# Side-chain recognition between a minibinder and a Bordetella exported protein

The target is an exported protein from Bordetella, and the sequence shown may represent one domain of it.

Target sequence: MPPFKFTVPALAALLAAWPLAHAGAVHDYPSAVIEAYHIGQLHTGSTPFVCARFHPEGQASPQALRIACAVQRYGKARRHFDEHVARIITCHAANRPTSLRVESDVWTDPQIYRLFSRAEILSIAPCGAGGLLP

Starting minibinder, 79 residues: HVEENKRQAREIARELLRDFIEYMRDEGFSEEKLEEFRRQAEEVLQRYLAAIDRGAPFTPERFTDNLQVHFFQIFQSLQ

Modelled complex:
């Protein structure tokens, strides 16, 4: 069997360049107000998703509005999808702020990033957790 | 730069409008609601074009983000 060889310098250069080409920034919103949400399904694979429109508490101006999304089968937080949907619905219905952690530049499916956002919801706290500092 | 910024804004808005209309049709929105979306989306675009004419800063990325927020608001109002 002929040996299959890679030179370590070439392999290392490829690995180092790949992660830096598409890194997203993580943003914390310690007290976010969820103004609206949409629950849908991706056309391919019928995978559920949710997108939430939110603003930092006290900053309801149009310039402070953000959108972030969760997708059931994809993303770093996919294992928490059902929890994220439930907390979005509950926090919106209760009109109570929550703590959100979001990562930018995640979604590459056009149905998500073209219509709504490239940002992923990484975590969402129980409602009211962000309103502890009046 | 103003005329190029306006051209990019129109292109971005046209593509986003097309994508939203296609999505809304797939979700079963009536043609009446689709036409109302188009009308309101055009009004938003005209406000942004006027701002560009007045020297408002423009980047394609920020404009896309802002437009997504506005179109999402219109979409929600028509559900």
């Amino acid at each position: 069997m002929p040996p299959f060889k890679f030179t370590v310098p070439a392999l290392a250069a490829l690995l180092a360049a790949w992660p830096l080409a598409h890194a997203g920034a993580v943003h914390d919103y310690p007290s976010a107000v969820i103004e609206a949400y949409h629950i849908g399904q991706l056309h391919t694979g019928s995978t559920p998703f949710v997108c939430a429109r939110f603003h930092p508490e006290g900053q309801a101006s149009p310039q402070a509005l953000r959108i972030a999304c969760a997708v059931q089968r994809y993303g770093k937080a996919r294992r928490h999808f059902d929890e994220h949907v439930a907390r979005i619905i509950t926090c919106h219905a209760a009109n109570r702020p929550t703590s959100l952690r979001v990562e930018s530049d995640v979604w590459t499916d056009p149905q998500i990033y073209r219509l709504f956002s490239r940002a992923e919801i990484l975590s969402i706290a129980p409602c009211g957790a962000g309103g502890l500092l009046p | 730069h103003v005329e190029e910024n306006k051209r990019q804004a129109r292109e971005i808005a046209r593509e986003l409008l097309r994508d939203f209309i296609e999505y809304m049709r797939d979700e079963g929105f009536s043609e009446e609601k689709l036409e109302e979306f188009r009308r309101q989306a055009e009004e938003v675009l005209q406000r942004y074009l006027a701002a560009i004419d007045r020297g408002a800063p423009f980047t394609p990325e920020r404009f896309t983000d802002n437009l997504q927020v506005h179109f999402f608001q219109i979409f929600q109002s028509l559900q």

The target's site combines strand residues, including Ala36, Tyr37, His38, Arg53 and Ile67, with helical segments bearing Pro62, Gln63 and Tyr113 to Phe116. The binder faces it with helices 1 and 3.

All structures and binding effects described here are predicted rather than measured. Each design is made from and compared with the template, the best design up to that point. Mutations always refer to the binder.

## Tyr23→Leu

Tyr23→Leu, in helix 1, is predicted to be severely damaging. The tyrosine hydrogen-bonds to target His38 and lies against His38, Gln111 and Leu115. Leucine has neither ring nor hydroxyl, so it probably cannot fill this role, although the variant yields no reliable pose to inspect.

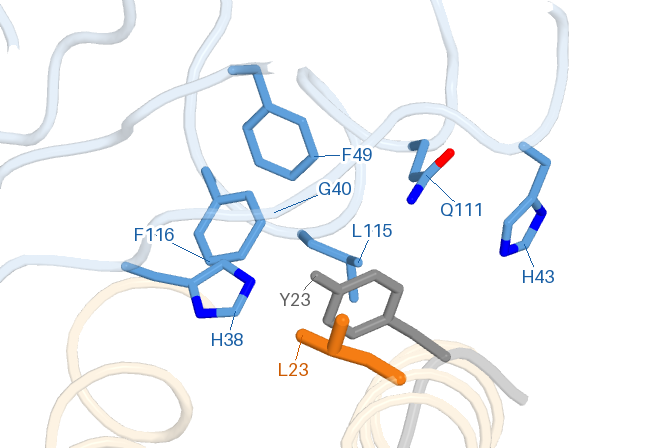
Tyr23→Leu, with the old side chain gray, the new one orange and target residues, including His38, Gln111 and Leu115, blue. In every panel, a dashed line is a polar contact in that particular model; a bond that most other predictions lack is treated as absent in the text.

## Val69→Lys

Val69→Lys, in helix 3, is predicted to be tolerated, without advantage. Valine rests on target Leu65 and Ile67. Lysine keeps Leu65 and hydrogen-bonds to its backbone, but leaves Ile67 and brings positive charge near target Arg66. These effects may cancel, and valine stays.

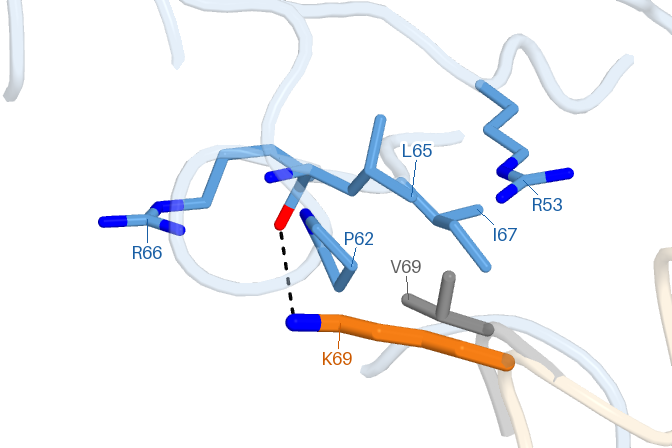
Val69→Lys beside target Leu65, Arg66 and Ile67.

## Asp26→Leu

With Asp26→Leu in helix 1, the design ranks higher and becomes the template. Both side chains touch target His43, while binder Tyr23 shifts its packing from His38 to His43. The benefit may come from removing a carboxylate, which is costly to shield from water, more than from any particular fit of leucine.

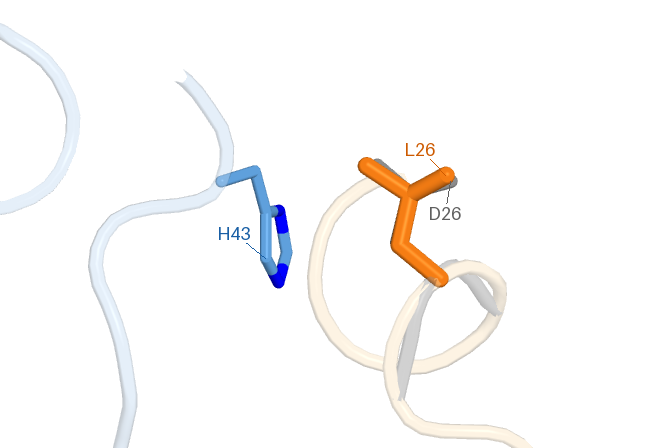
Asp26→Leu near target His43, with the old binder superimposed on the new pose.

## Asn66→Asp

Asn66→Asp leaves the ranking essentially unchanged and is not kept. This helix 3 asparagine only grazes target Pro62, and aspartate finds no lasting partner, so little is at stake locally. Elsewhere, binder Tyr23 regains packing against target His38, and binder Glu27 loses a hydrogen bond to His43.

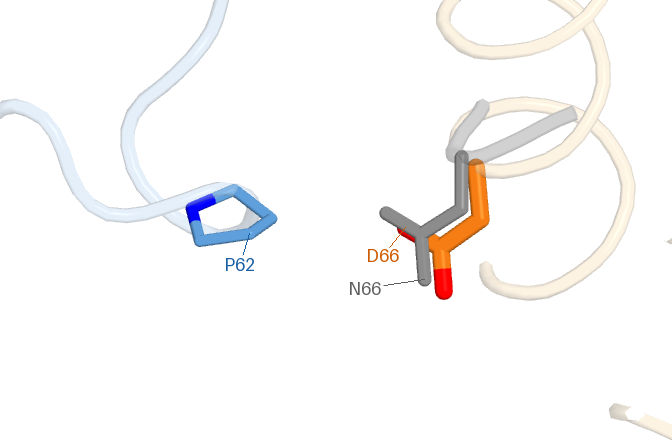
Asn66→Asp near target Pro62.

## Phe72→Ile

The design carrying Phe72→Ile ranks far lower. From helix 3, phenylalanine reaches target Ala36, Tyr37, His38, Arg53, Ile67 and Phe116, linking the strands with a helix. The variant cannot be placed with confidence, but a smaller, branched side chain plausibly fails to span this space.

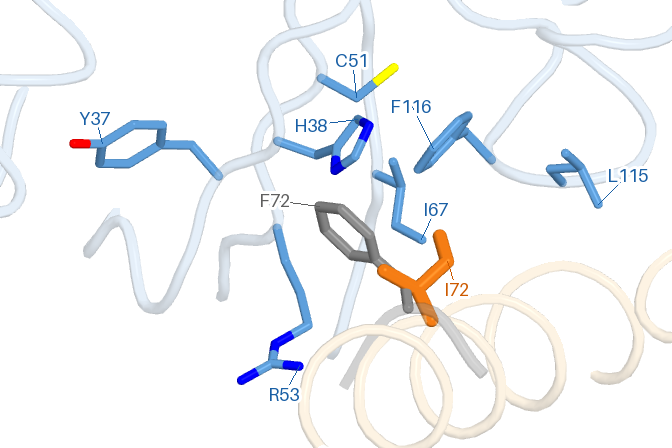
Phe72→Ile among target Tyr37, His38, Arg53, Ile67 and Phe116.

## Asp19→Gln

The predicted effect of Asp19→Gln, in helix 1, is negative. Aspartate forms a salt bridge with target Arg114, whereas neutral glutamine merely leans against it. Loss of the charge pairing is the likely cost, and aspartate remains.

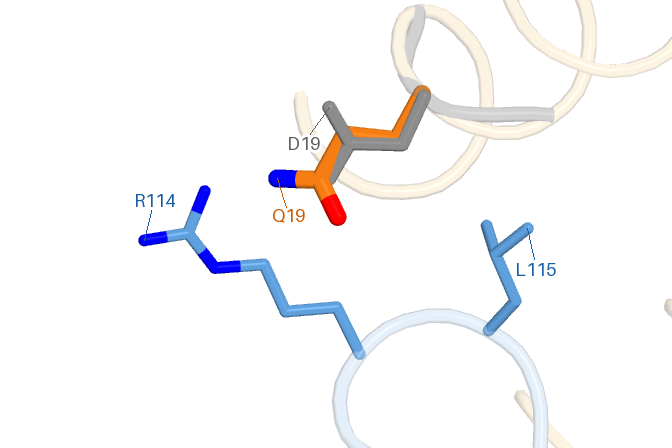
Asp19→Gln beside target Arg114 and Leu115.

## Asp19→Asn/Phe72→Val

Asp19→Asn/Phe72→Val is predicted to destabilize the complex greatly, and no dependable pose emerges. The pair removes both the charge that meets target Arg114 and the ring seated among Tyr37, His38, Arg53 and their neighbors. Earlier single mutations suggest that either loss could matter, but their shares here cannot be separated.

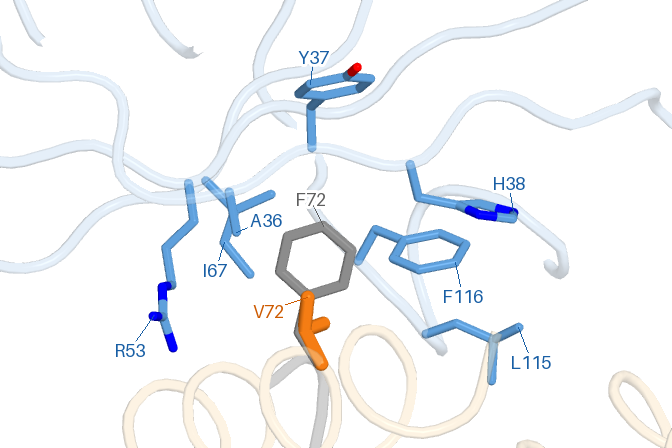
Phe72→Val near target His38, Arg53 and Phe116, with the variant superimposed on the earlier design's pose.

## Glu27→Leu/Gln68→Lys

Glu27→Leu/Gln68→Lys is predicted to be advantageous, and both mutations enter the template. In helix 1, position 27 exchanges a hydrogen bond to target His43 for a glancing contact with His38. In helix 3, glutamine bonds to the backbone of target Tyr113 and Arg114 and touches Leu115. Lysine retains the Tyr113 bond and lies along Arg114 and Leu115, a role suited to its long chain and terminal donor. Binder Tyr23 also moves its packing back from His43 to His38. Neither mutation can be credited alone.

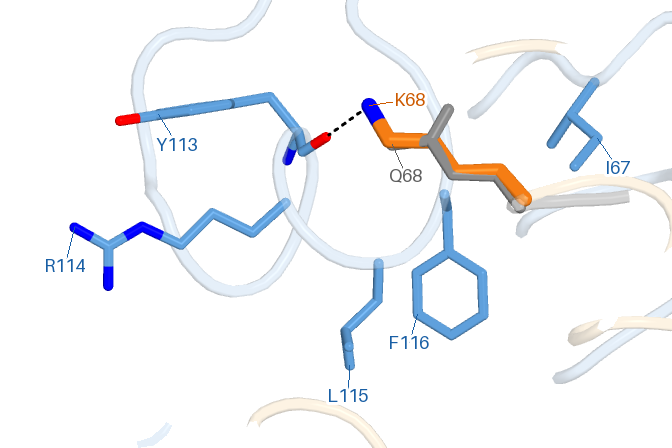
Gln68→Lys beside target Tyr113, Arg114 and Leu115.

## Phe20→Trp

The Phe20→Trp design is predicted to bind better and is carried forward. Either ring at this helix 1 position lies against target Leu115 and Phe116. The unchanged partners do not explain the gain, though the larger indole may cover this hydrophobic patch more fully.

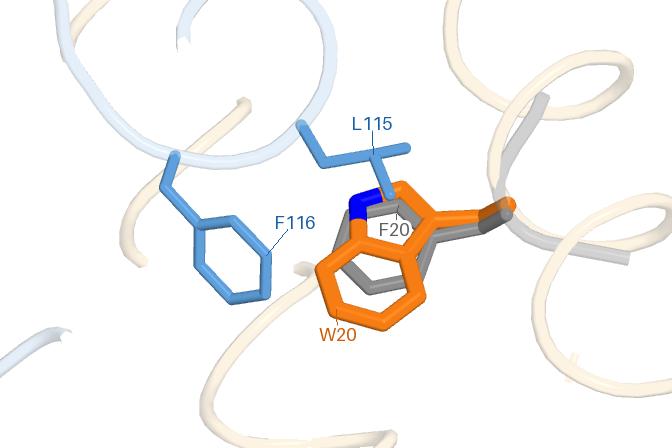
Phe20→Trp against target Leu115 and Phe116.

## Val69→Glu

Val69→Glu ranks lower than the template. Glutamate preserves valine's contacts with target Leu65 and Ile67, and adds packing against Arg66 and a hydrogen bond to its backbone, so the contacts alone do not account for the result. A carboxylate may be harder to accommodate beside these nonpolar residues than the tolerated lysine, whose charge sits on a longer tether.

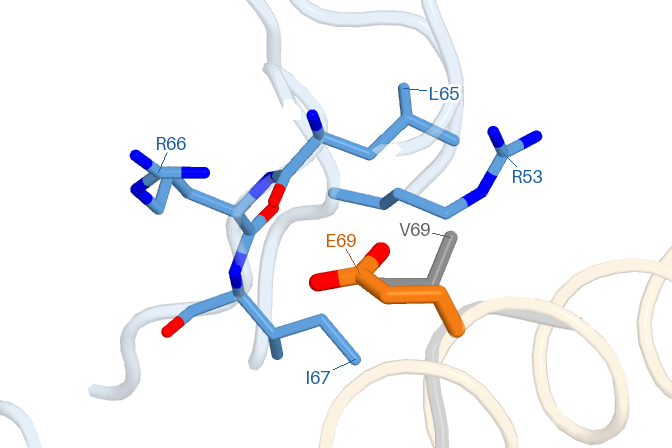
Val69→Glu beside target Leu65, Arg66 and Ile67.

## Phe72→His/Phe75→Tyr

For Phe72→His/Phe75→Tyr, both in helix 3, the predicted effect is strongly negative. Histidine keeps target His38 and Phe116 and hydrogen-bonds to Arg53, but gives up Tyr37, Cys51 and Ile67. Position 75 touches His38 with either ring, and binder Lys68 gains contact with Phe116. Reduced packing at 72 is the likelier cause, although the tyrosine is not tested separately.

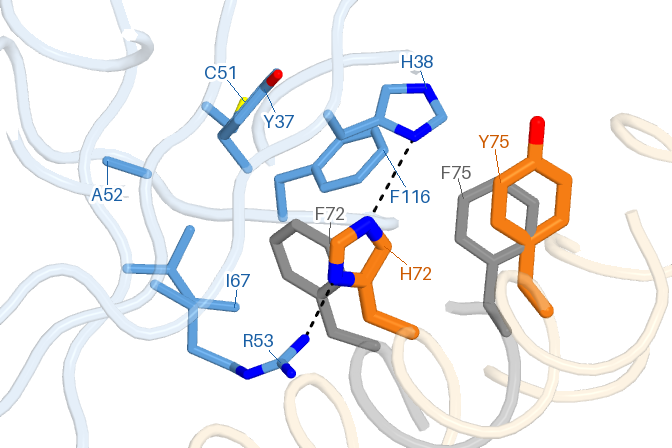
Phe72→His/Phe75→Tyr among target Tyr37, His38, Arg53 and Phe116.

## Lys68→Ile

Lys68→Ile is predicted to destabilize the complex. Isoleucine touches target Phe116 but loses lysine's hydrogen bond to the Tyr113 backbone and its packing along Arg114 and Leu115. Binder Phe72 also loses target Cys51, while binder Leu26 gains contact with His43. The result suggests that position 68 benefits from reach and a hydrogen-bond donor, and lysine is retained.

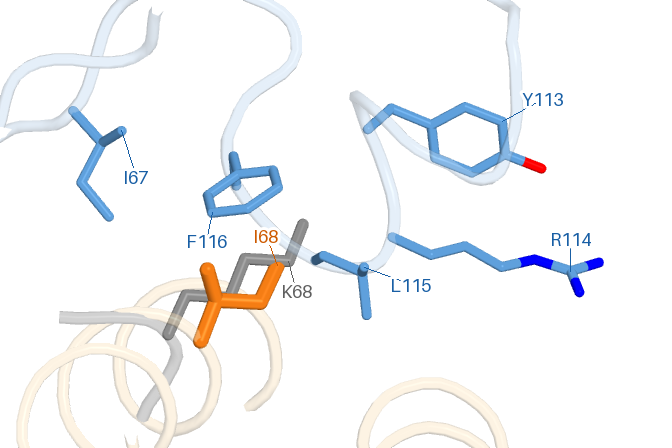
Lys68→Ile near target Tyr113, Arg114, Leu115 and Phe116.

## Asn66→Leu/Gln76→Ile

Asn66→Leu/Gln76→Ile is predicted to stabilize the complex, and this helix 3 pair joins the template. Leucine settles against target Pro62 and Gln63, which asparagine only brushes. Isoleucine keeps contact with target Ala36 while giving up a hydrogen bond to the Tyr37 backbone. Target Arg53 also gains hydrogen bonds with binder Gln73 and the backbone of binder Val69. Nonpolar packing and these new bonds may both contribute, and neither mutation is isolated.

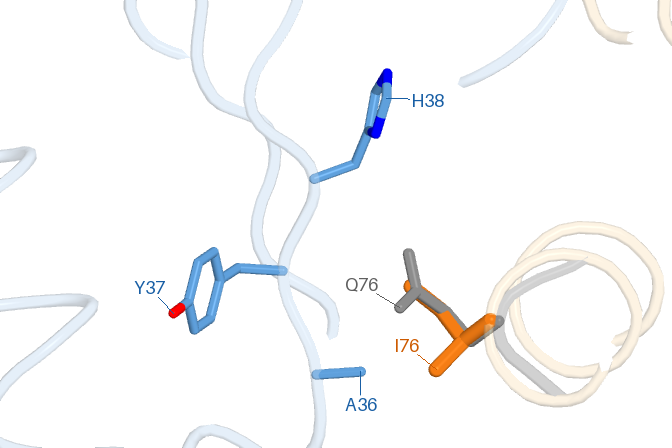
Gln76→Ile beside target Ala36, Tyr37 and His38.

## Leu26→Val

Leu26→Val ranks about level with the template, which is retained. Leucine has no persistent target contact in this background. Valine touches target His43, and binder Arg62 picks up target Gln63, but these additions bring no evident advantage.

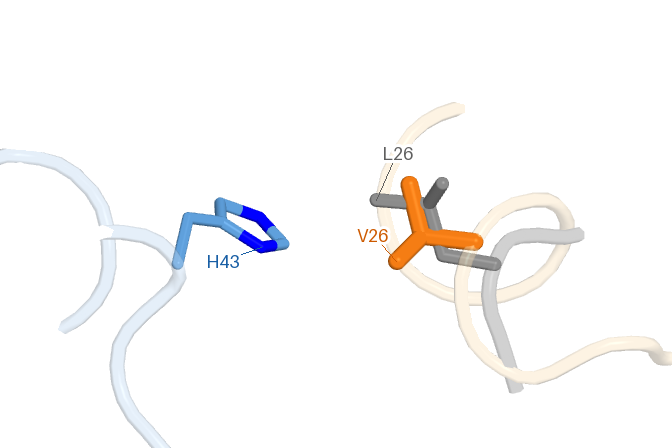
Leu26→Val near target His43.

## Trp20→Leu/Lys68→Trp

The Trp20→Leu/Lys68→Trp design is predicted to bind far worse, and its placement on the target is uncertain. One mutation removes the ring covering target Leu115 and Phe116. The other puts a bulky indole where slender lysine reaches the Tyr113 backbone. Lost packing, crowding or both could be responsible.

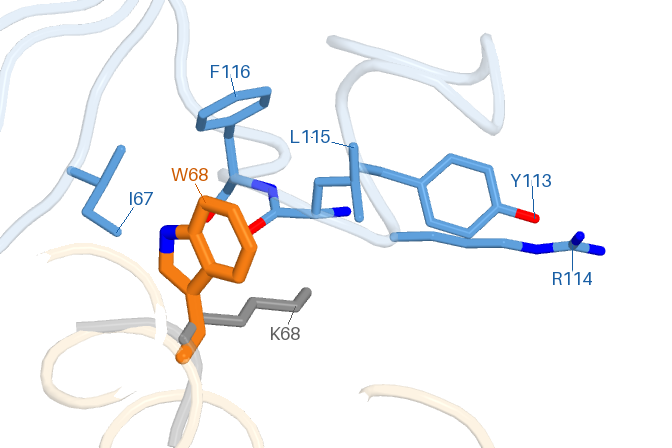
Lys68→Trp near target Tyr113, Arg114 and Leu115, with the variant superimposed on the earlier design's pose.

## Tyr23→Phe/Gln73→Ile

Tyr23→Phe/Gln73→Ile is predicted to be highly damaging. Without the hydroxyl, residue 23 loses both its hydrogen bond and its packing with target His38, lying against Leu115 and Phe116. Isoleucine at 73 still touches target Arg53 but cannot hydrogen-bond to it, and the bond from Arg53 to the binder's Val69 backbone also disappears. These polar links appear important, though the pair does not show which matters most.

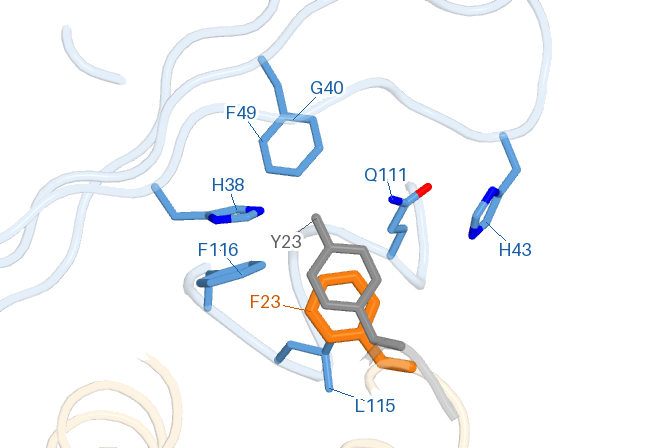
Tyr23→Phe among target His38, Leu115 and Phe116.

## Leu26→Phe

The predicted effect of Leu26→Phe is neutral, so leucine stays. The ring reaches target His43, which leucine does not steadily engage. As with valine, this contact seems to be worth little.

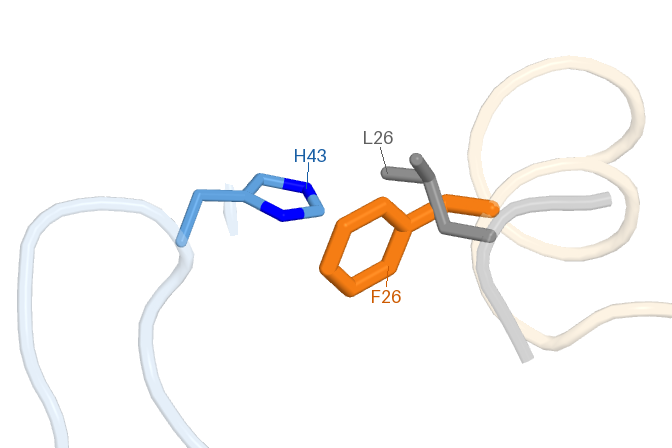
Leu26→Phe near target His43.

## Arg62→Gln

Arg62→Gln, in helix 3, is predicted to be tolerated but is not adopted. Arginine sits near the similarly charged target Arg66, while glutamine makes no consistent contact. Any repulsion relieved is presumably weak, perhaps because water screens the charges.

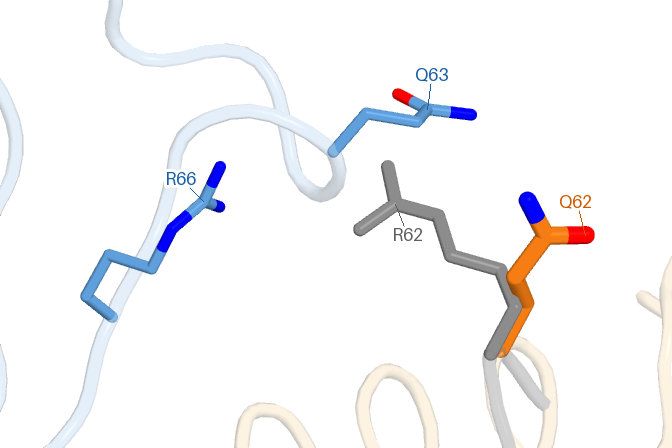
Arg62→Gln near target Gln63 and Arg66.

## Leu26→Gly/Leu66→Gln

Leu26→Gly/Leu66→Gln ranks about the same, leaving the template in place. Neither leucine nor glycine at 26 holds a target contact. Glutamine at 66 trades packing against target Pro62 and Gln63 for a hydrogen bond to the Pro62 backbone, and binder His70 loses its contact with Pro62. Both positions appear permissive, although opposing effects could be hidden within the pair.

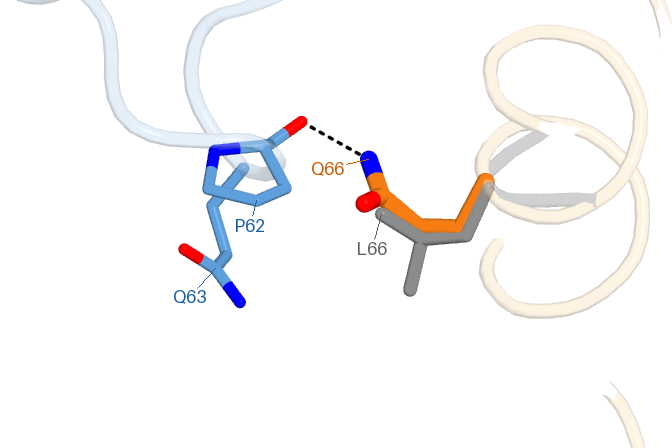
Leu66→Gln beside target Pro62 and Gln63, with the old binder superimposed on the new pose.

## The resulting design

The best design is the template established by Asn66→Leu/Gln76→Ile. In all it carries Phe20→Trp/Asp26→Leu/Glu27→Leu/Asn66→Leu/Gln68→Lys/Gln76→Ile. It ranks far higher than the start, and its interface is predicted with confidence.

Final sequence: HVEENKRQAREIARELLRDWIEYMRLLGFSEEKLEEFRRQAEEVLQRYLAAIDRGAPFTPERFTDLLKVHFFQIFISLQ

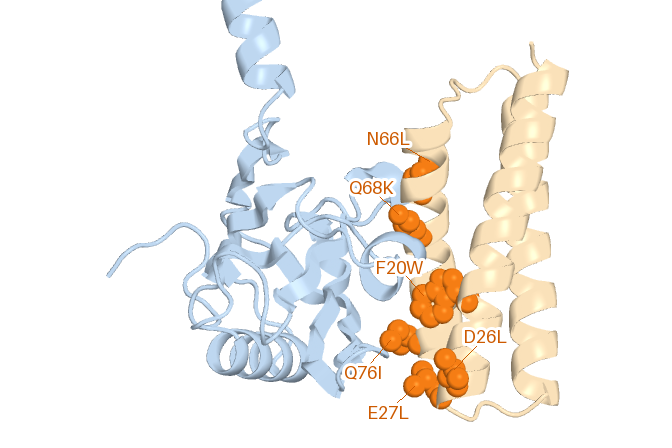
The whole final complex, with the target pale blue, the binder pale orange and side chains that differ from the start as orange spheres.

## What this target wants from a binder

The predictions favor an interface built around three aromatic binder residues: Phe72 between the target's strands and Phe116, Tyr23 hydrogen-bonded to target His38, and tryptophan at 20 over target Leu115 and Phe116. Polar side chains support them. Aspartate is preferred to glutamine at 19, near target Arg114, and a long donor such as lysine at 68 suits the Tyr113 backbone. Gln73, bonded to target Arg53, is probably worth keeping, although it is changed only in a pair.

Around this center, the favored binder has valine at 69, leucine at 27 and 66, and isoleucine at 76, with the last three supported only by paired mutations. Position 26 accepts varied uncharged residues, and 62 accepts arginine or glutamine. The predictions argue against smaller or polar replacements for Phe72, leucine at 23, isoleucine at 68, and acidic side chains at 26 or 69.